# Exploring a minibinder interface with PqqD

The target is coenzyme PQQ synthesis protein D (PqqD) from Microbacterium. Its binding site combines a group of β-strands with the neighboring loops and helices. The binder is a 67-residue miniprotein with four helices and a short C-terminal strand.

Target sequence: MGHSETQQWRIADAVAWTSNSDGIVALDLESETAHPTALLGTAAFIWDELDANGPIDTEHLLRNIAMAFEVGVDEIRADVIDLLATLRDGGLATTQVSTTVG

Starting binder: METLKEEVTKALKELFKDLDLAEAKHKEITEDLEKRASELKKEYPNVPEDLIYIISRGASGLIYIEN

This is the structural model for those sequences.
């Protein structure tokens, strides 16, 4: 089994967002330097995963993305983690600690 | 916060529902910001004015994240 504390990702509480055929536009309503963010391509897919399945463990999210794009987790891990960090830095996604272990 | 999220979501949807986001990324914006802000204030009088102006920038106010 893994570590007893795992990082889960979710959409931040104060985010308003909408989608169209191209992607997502999201805005953190509590940011002092707010600017709407357009999420395109893989970023839009990750957003959809957070909306549907969040809070979600980082490893579980990676597996879902890898499965959807028919690639190995190792092929996309660094890029997905960087993208999640960008969403967190922008106030759009946040993390929480899970104490549940399988 | 839920009422504010609903109102801002509606405003975002109105401004961006028909916008080709990939194409807009490369275009210069010529829209009249003050006219758009005036219209949004009338439609969403309970949305704080600073949020109205943030939204009113439309495509020119967007930051893009893509892979």
């Amino acid at each position: 089994m893994g570590h007893s504390e795992t990082q889960q990702w979710r959409i931040a509480d104060a985010v308003a967002w909408t989608s169209n055929s191209d992607g997502i536009v999201a805005l953190d309503l509590e940011s002092e330097t707010a600017h709407p963010t357009a999420l395109l391509g893989t970023a839009a897919f990750i957003w959809d995963e957070l909306d549907a399945n969040g809070p979600i463990d980082t490893e579980h999210l990676l597996r879902n993305i890898a499965m959807a794009f028919e690639v190995g987790v190792d092929e996309i891990r660094a890029d997905v983690i960087d993208l999640l960090a960008t969403l967190r830095d922008g106030g759009l996604a946040t993390t929480q600690v899970s104490t549940t272990v399988g | 916060m839920e009422t504010l999220k609903e109102e801002v979501t509606k405003a975002l949807k109105e401004l961006f529902k028909d916008l080709d986001l990939a194409e807009a990324k490369h275009k210069e914006i010529t829209e009249d910001l003050e006219k758009r802000a005036s219209e949004l204030k009338k439609e969403y009088p309970n949305v704080p004015e600073d949020l109205i102006y943030i939204i009113s920038r439309g495509a020119s106010g967007l930051i893009y994240i893509e892979n």

All structures and binding outcomes described here are computed, and none has been measured. Each step makes substitutions in the binder and is compared with the parent sequence, the best design up to that point.

## Step 1: I55V, L62N, E66A

What happens when I55V in helix 4 is combined with the loop substitutions L62N and E66A?

Result: The combination is computed to be strongly unfavorable, and the parent sequence stays. In the parent, binder L62 rests on target P36, E66 lies against target L40, and I55 grazes target L27. The variant has no reliable placement. Reduced nonpolar contact is a plausible cause, but no single substitution can be blamed.

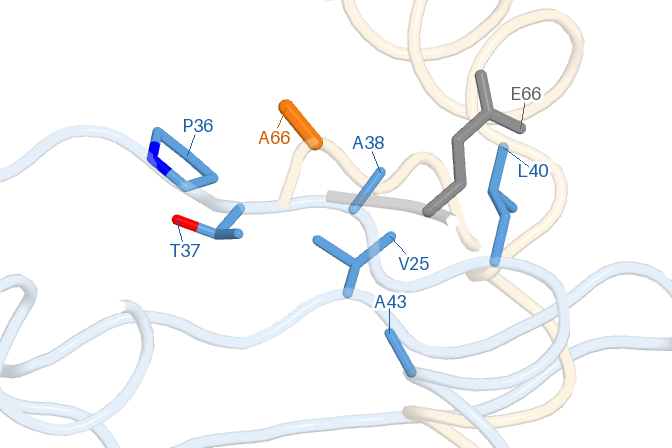
E66A near target A38, L40 and A43, with the variant overlaid on the parent's pose; in the close-ups, old side chains are gray, new ones orange and target residues blue. Dashes in these pictures mark polar contacts in a single prediction; the discussion ignores those that don't recur across predictions.

## Step 2: K25L, I54S, G61N

How does the binder respond to K25L in helix 2, I54S in helix 4 and G61N in a loop?

Result: The modelled interaction gets weaker, so the parent is kept. Binder I54 normally covers target L27, A34 and P36, while G61 skims target H35 and P36, and K25 has no regular partner. The variant's position is uncertain, but a small, polar serine probably suits that hydrophobic patch poorly.

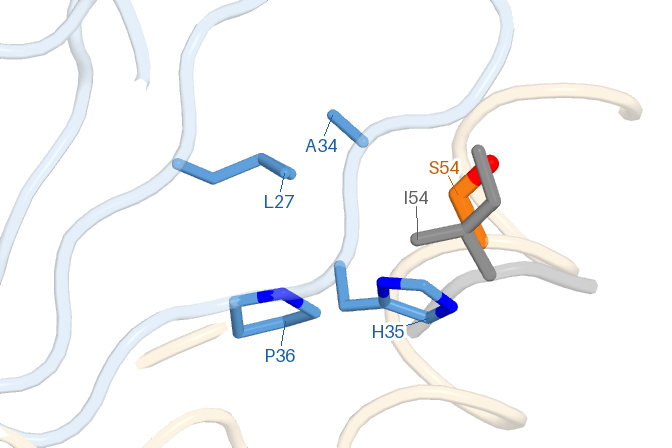
I54S beside target L27, A34, H35 and P36.

## Step 3: L21E, L51K, G61S

What follows from L21E in helix 2, L51K in helix 4 and the loop substitution G61S?

Result: The set is predicted to be highly deleterious and is dropped. Binder L21 lies against target D22, G23, V25 and L40, and binder L51 meets target L29. No dependable pose emerges. Both leucines become charged in largely nonpolar surroundings, and the glutamate could repel target D22. Changing G61, near target H35, may also contribute.

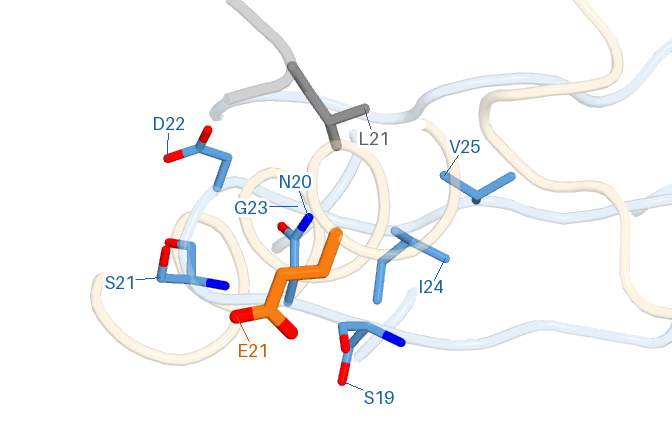
L21E near target D22, G23 and V25, with the variant overlaid on the parent's pose.

## Step 4: K5H, V8I, I63S

What is the effect of K5H and V8I in helix 1, together with I63S in the strand?

Result: The modelled interaction gets much weaker, and the parent stands. Binder K5 hydrogen-bonds to the backbone of target D13, and V8 sits against target A16 and L29. Binder I63 touches target H35 and pairs its backbone with target P36 and A38. The variant cannot be placed with confidence. Histidine may lack lysine's reach, and serine favors strands less than isoleucine does.

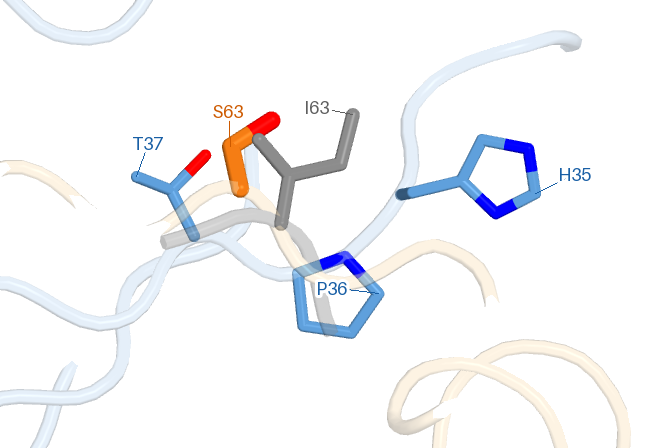
I63S beside target H35, P36 and T37.

## Step 5: T9S

What does T9S do in helix 1?

Result: It is predicted to be neutral and is not adopted. Binder T9 only brushes target A16, W17 and T18, whereas serine hydrogen-bonds to the backbone of W17. An exposed hydrogen bond often gains little, because it replaces bonds to water.

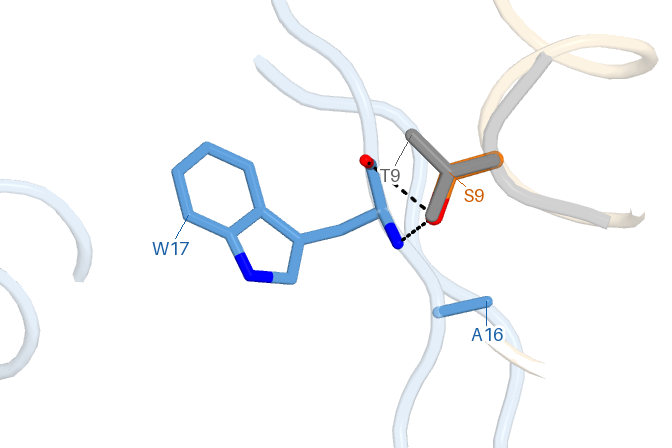
T9S next to target A16 and W17.

## Step 6: M1W, F16L, D20R

How do F16L in helix 1 and the loop substitutions M1W and D20R fare?

Result: They are computed to be very unfavorable, leaving the parent in place. Binder M1 contacts target A14 and E30, F16 leans on target V25, and D20 sits near the like-charged target D22. Arginine should relieve that repulsion, yet the variant has no trustworthy pose. Losing the aromatic ring or enlarging the N-terminus may outweigh any benefit.

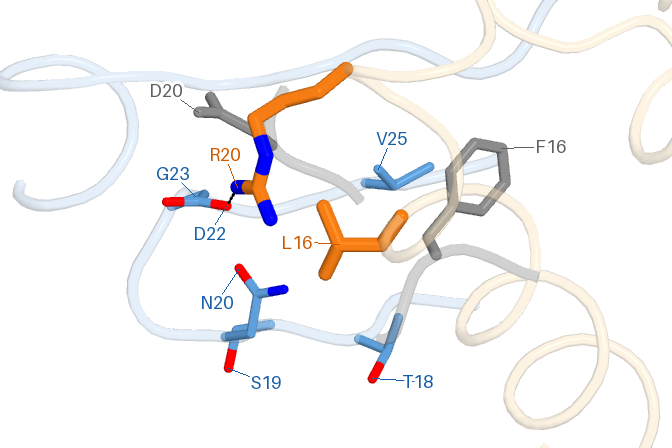
F16L and D20R near target T18, N20, D22 and V25.

## Step 7: A22I

What comes of A22I in helix 2?

Result: This substitution is predicted to be strongly deleterious and is discarded. Binder A22 makes only glancing contact with target D22 and L40, and the isoleucine variant finds no reliable position. A larger, β-branched side chain may crowd the interface or disturb the helix.

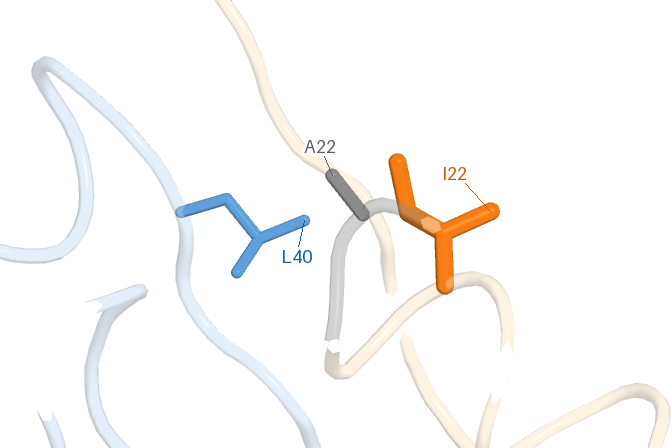
A22I beside target L40.

## Step 8: L21F, G61W, I65F

What happens with L21F in helix 2, G61W in a loop and I65F in the strand?

Result: The modelled interaction gets weaker, and the parent remains. Binder F21 extends its contacts to target N20, I24 and A38, and W61 leans on target H35. Binder I65 had paired with the backbone of target A38 and L40 while touching T37, L39, L83 and T86. F65 instead bonds to the backbone of target T42 and meets I46, D79 and V80.

Binder L12, L62 and I63 also lose contacts. The added bulk appears to pull the strand's end out of its original pairing.

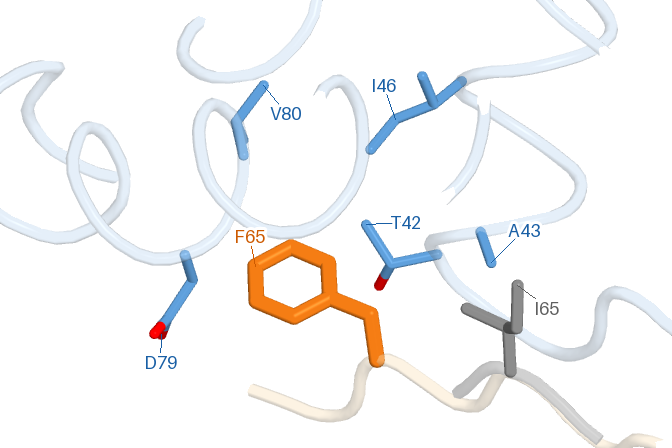
I65F among target T42, I46, D79 and V80, with the parent overlaid on the new pose.

## Step 9: M1P, L19F, T30N

What do the loop substitutions M1P, L19F and T30N do?

Result: The trio is computed to be unfavorable and is not kept. Proline gives up the contacts of binder M1 with target A14 and E30. Binder position 19 retains its backbone hydrogen bond to target N20, position 30 stays off the interface, and K5 gains target V15 and A16. These contacts do not clearly explain the outcome.

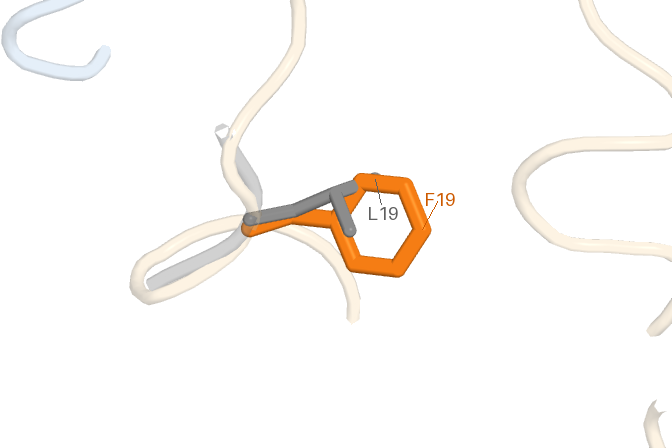
L19F, with no target residue close enough to be drawn.

## Step 10: T9N, I54F, L62Y

How does the design respond to T9N in helix 1, I54F in helix 4 and L62Y in a loop?

Result: The modelled interaction gets far weaker, so the parent is retained. Binder I54 and L62 both rest on target P36, while T9 lies at the edge of the interface. The variant has no convincing placement. Two aromatic rings may overfill the space around the proline.

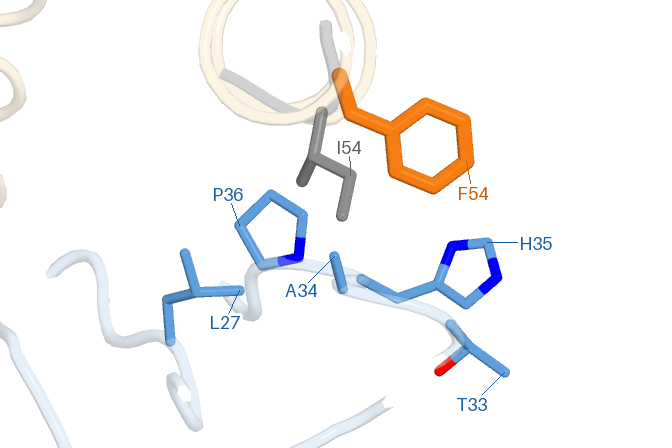
I54F near target L27, A34, H35 and P36.

## Step 11: E7L, L12M, L19F

What results from E7L and L12M in helix 1, with L19F in the following loop?

Result: The combination is predicted to be strongly beneficial and becomes the parent sequence. Binder L12 touched target A16 and T18, whereas M12 keeps A16 and reaches V25, A26 and L27. Binder position 7 remains off the interface, and F19 keeps the backbone bond to target N20.

Elsewhere, binder G61 gains a backbone hydrogen bond to target H35, K5 shifts from target L29 to V15 and A16, and M1 loses its contacts. Flexible methionine fitting a hydrophobic surface is an attractive explanation, although it is not tested alone.

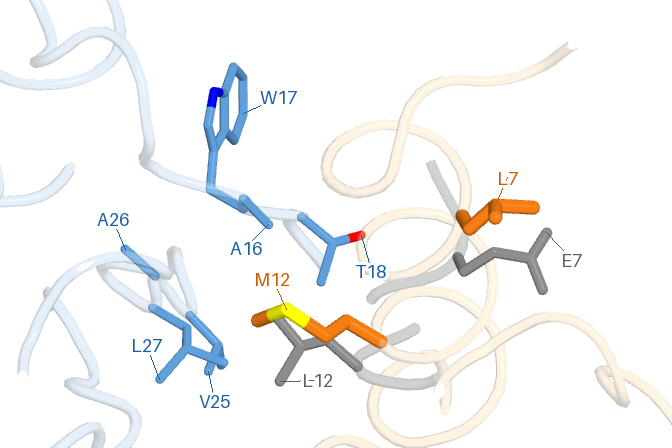
L12M and E7L, with target A16, T18, V25, A26 and L27.

## Step 12: M12F, K17E, F19M

What about M12F and K17E in helix 1, plus the loop substitution F19M?

Result: They are computed to be unfavorable, and the step 11 parent stays. Binder F12 keeps methionine's partners and adds target T18 and P36, while positions 17 and 19 meet target N20 much as before. However, binder I54 trades target L27 for P36, G61 loses its bond to target H35, and I63 leaves target T37. The rigid ring may gain contacts at its neighbors' expense.

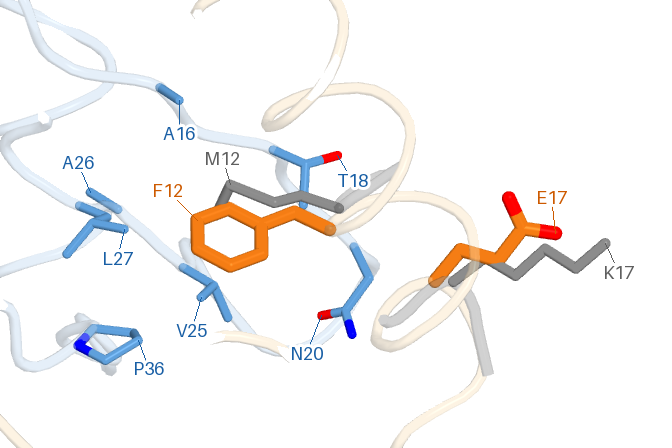
M12F and K17E, with target A16, T18, N20, V25, L27 and P36.

## Step 13: G61S

What does G61S do by itself in the loop before the strand?

Result: The modelled interaction gets much weaker, and glycine is kept. The backbone bond from binder G61 to target H35 disappears, and serine only grazes target T37 and A38. Binder S60 now pairs with target P36, and K5 and L21 gain contacts, but L4, I54 and L62 lose target L29, A34 and P36, respectively. The loop probably needs a backbone shape that glycine adopts most easily.

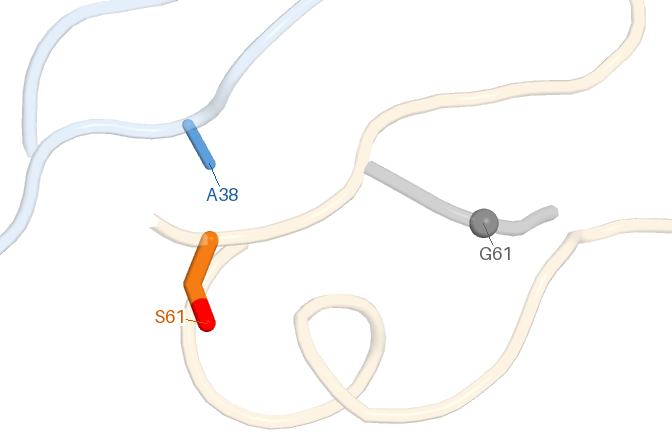
G61S near target A38, with the parent overlaid on the new pose.

## Step 14: L51F

What does L51F do by itself in helix 4?

Result: It is predicted to be beneficial and enters the parent sequence. In the step 11 design, binder L51 only just reaches target L29, whereas phenylalanine sits firmly against it. The larger ring probably fills a gap beside this hydrophobic side chain.

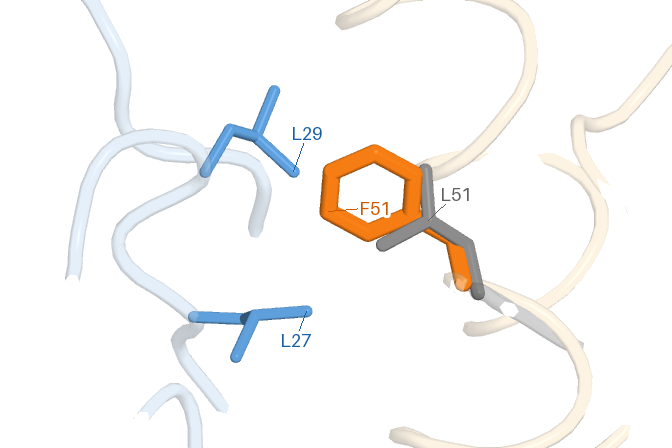
L51F beside target L27 and L29.

## Step 15: E43L, I63T, Y64F

How do E43L in helix 3 and the strand substitutions I63T and Y64F fare?

Result: The set is computed to be strongly unfavorable, so the step 14 parent stays. Binder I63 lay against target H35 and T37, whereas T63 hydrogen-bonds to H35 and preserves the backbone pairing. Binder F64 meets target A38 and L40 as tyrosine did, position 43 stays off the interface, and K13 gains target T18. These modest changes do not account for so large an effect.

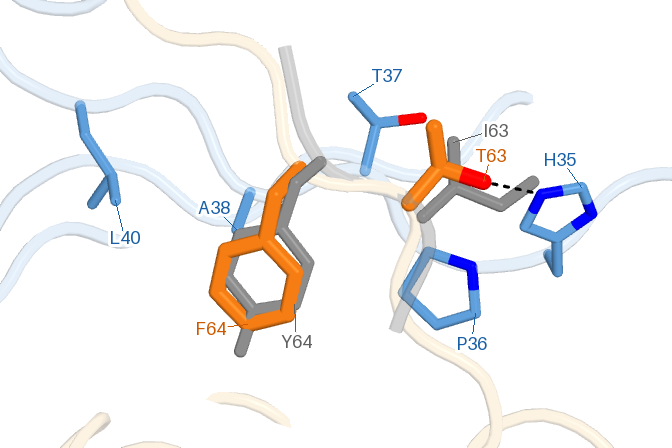
I63T and Y64F along target H35, P36, T37, A38 and L40.

## Step 16: K27G, R57Y, I63T

What happens when I63T is combined with K27G in a loop and R57Y in helix 4?

Result: The modelled interaction gets stronger, and all three join the parent sequence. Binder T63 no longer rests on target H35, but keeps T37 and the backbone pairing with P36 and A38. Binder F16 gains target T18. Positions 27 and 57 have no consistent target contact before or after, so any effect is probably indirect.

Threonine is β-branched like isoleucine and suits a strand. Because it appears in step 15 too, the accompanying substitutions seem to decide the outcome.

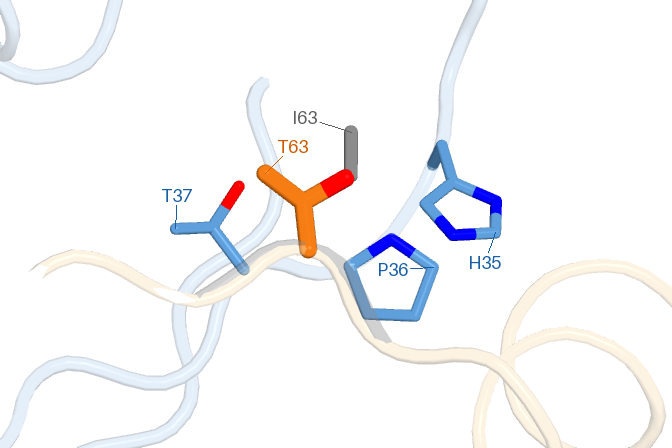
I63T beside target H35, P36 and T37.

## Step 17: F19I, L21K, F51D

What is the effect of F19I in a loop, L21K in helix 2 and F51D in helix 4?

Result: They are predicted to be highly deleterious, and the step 16 parent is kept. Binder F19 bonds through its backbone to target N20, L21 covers target V25 and L40, and F51 now lies against target L27 and L29. No reliable pose is found. As in step 3, charges at binder positions 21 and 51 probably disrupt hydrophobic contacts, even with the signs reversed.

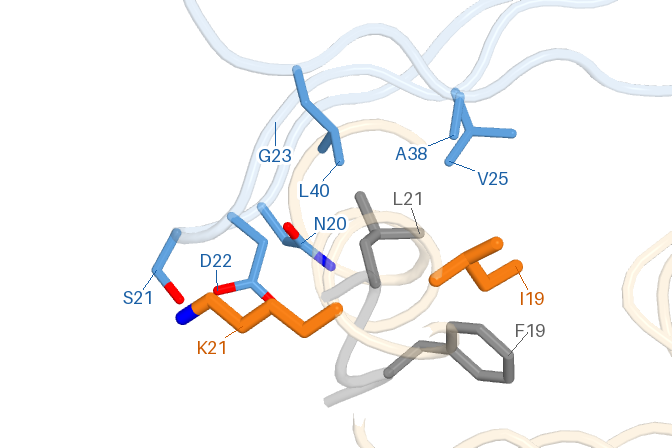
L21K and F19I near target N20, D22, V25 and L40, with the variant overlaid on the parent's pose.

## Step 18: L4A, K13I, G58S

What follows from L4A and K13I in helix 1, with G58S in helix 4?

Result: The modelled interaction gets far weaker, and the parent is unchanged. Binder L4 contacts target L29, K13 brushes target T18, and G58 lies just beside target H35 and P36. The variant's placement is uncertain. Alanine may leave a gap and serine may crowd a close approach, but these effects cannot be separated.

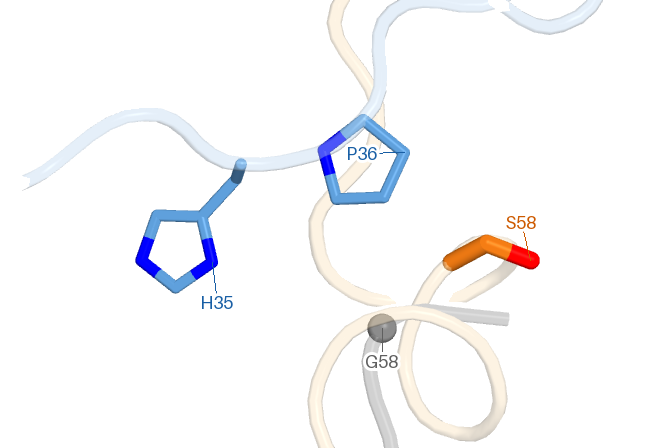
G58S near target H35 and P36.

## The final design

The best design comes from step 16 and is predicted to bind much more strongly than the starting binder, with a confidently modelled interface. It carries E7L, L12M, L19F, K27G, L51F, R57Y and I63T.

Final binder: METLKELVTKAMKELFKDFDLAEAKHGEITEDLEKRASELKKEYPNVPEDFIYIISYGASGLTYIEN

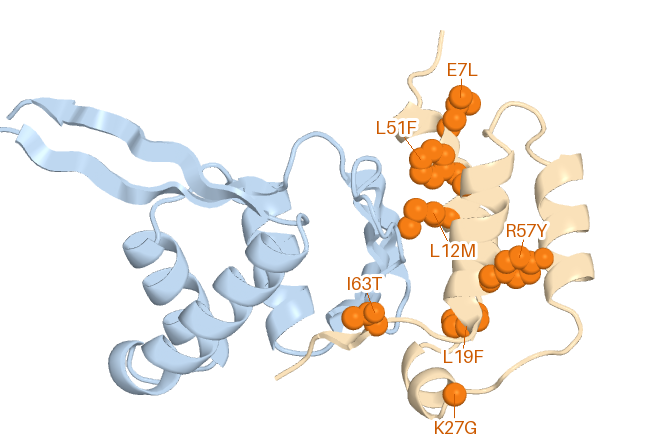
The final complex, with the target pale blue, the binder pale orange and side chains that differ from the start shown as orange spheres.

## What this target wants from a binder

The predictions favor hydrophobic coverage of target A16, V25, L27, L29 and L40. On the binder, this comes from L4, V8, flexible M12, aromatic F16 and F51, and aliphatic L21 and I54. Binder K5 adds a hydrogen bond to the backbone of target D13, and the backbones of F16, F19 and L21 bond to target N20 and D22.

They also favor a binder strand paired with target P36, A38 and L40. Glycine at binder position 61 and leucine at 62 lead into it, followed by β-branched threonine or isoleucine at 63, tyrosine at 64 and isoleucine at 65.

The clearest changes to avoid are serine at binder position 61 and isoleucine at 22, each computed to be strongly unfavorable alone. Combined substitutions also argue, less directly, against charges at 21 and 51, serine at 54, and aromatic rings at 12, 54, 62 and 65. Extra bulk is favored where it appears to fill a gap, as at 51, without displacing neighboring contacts.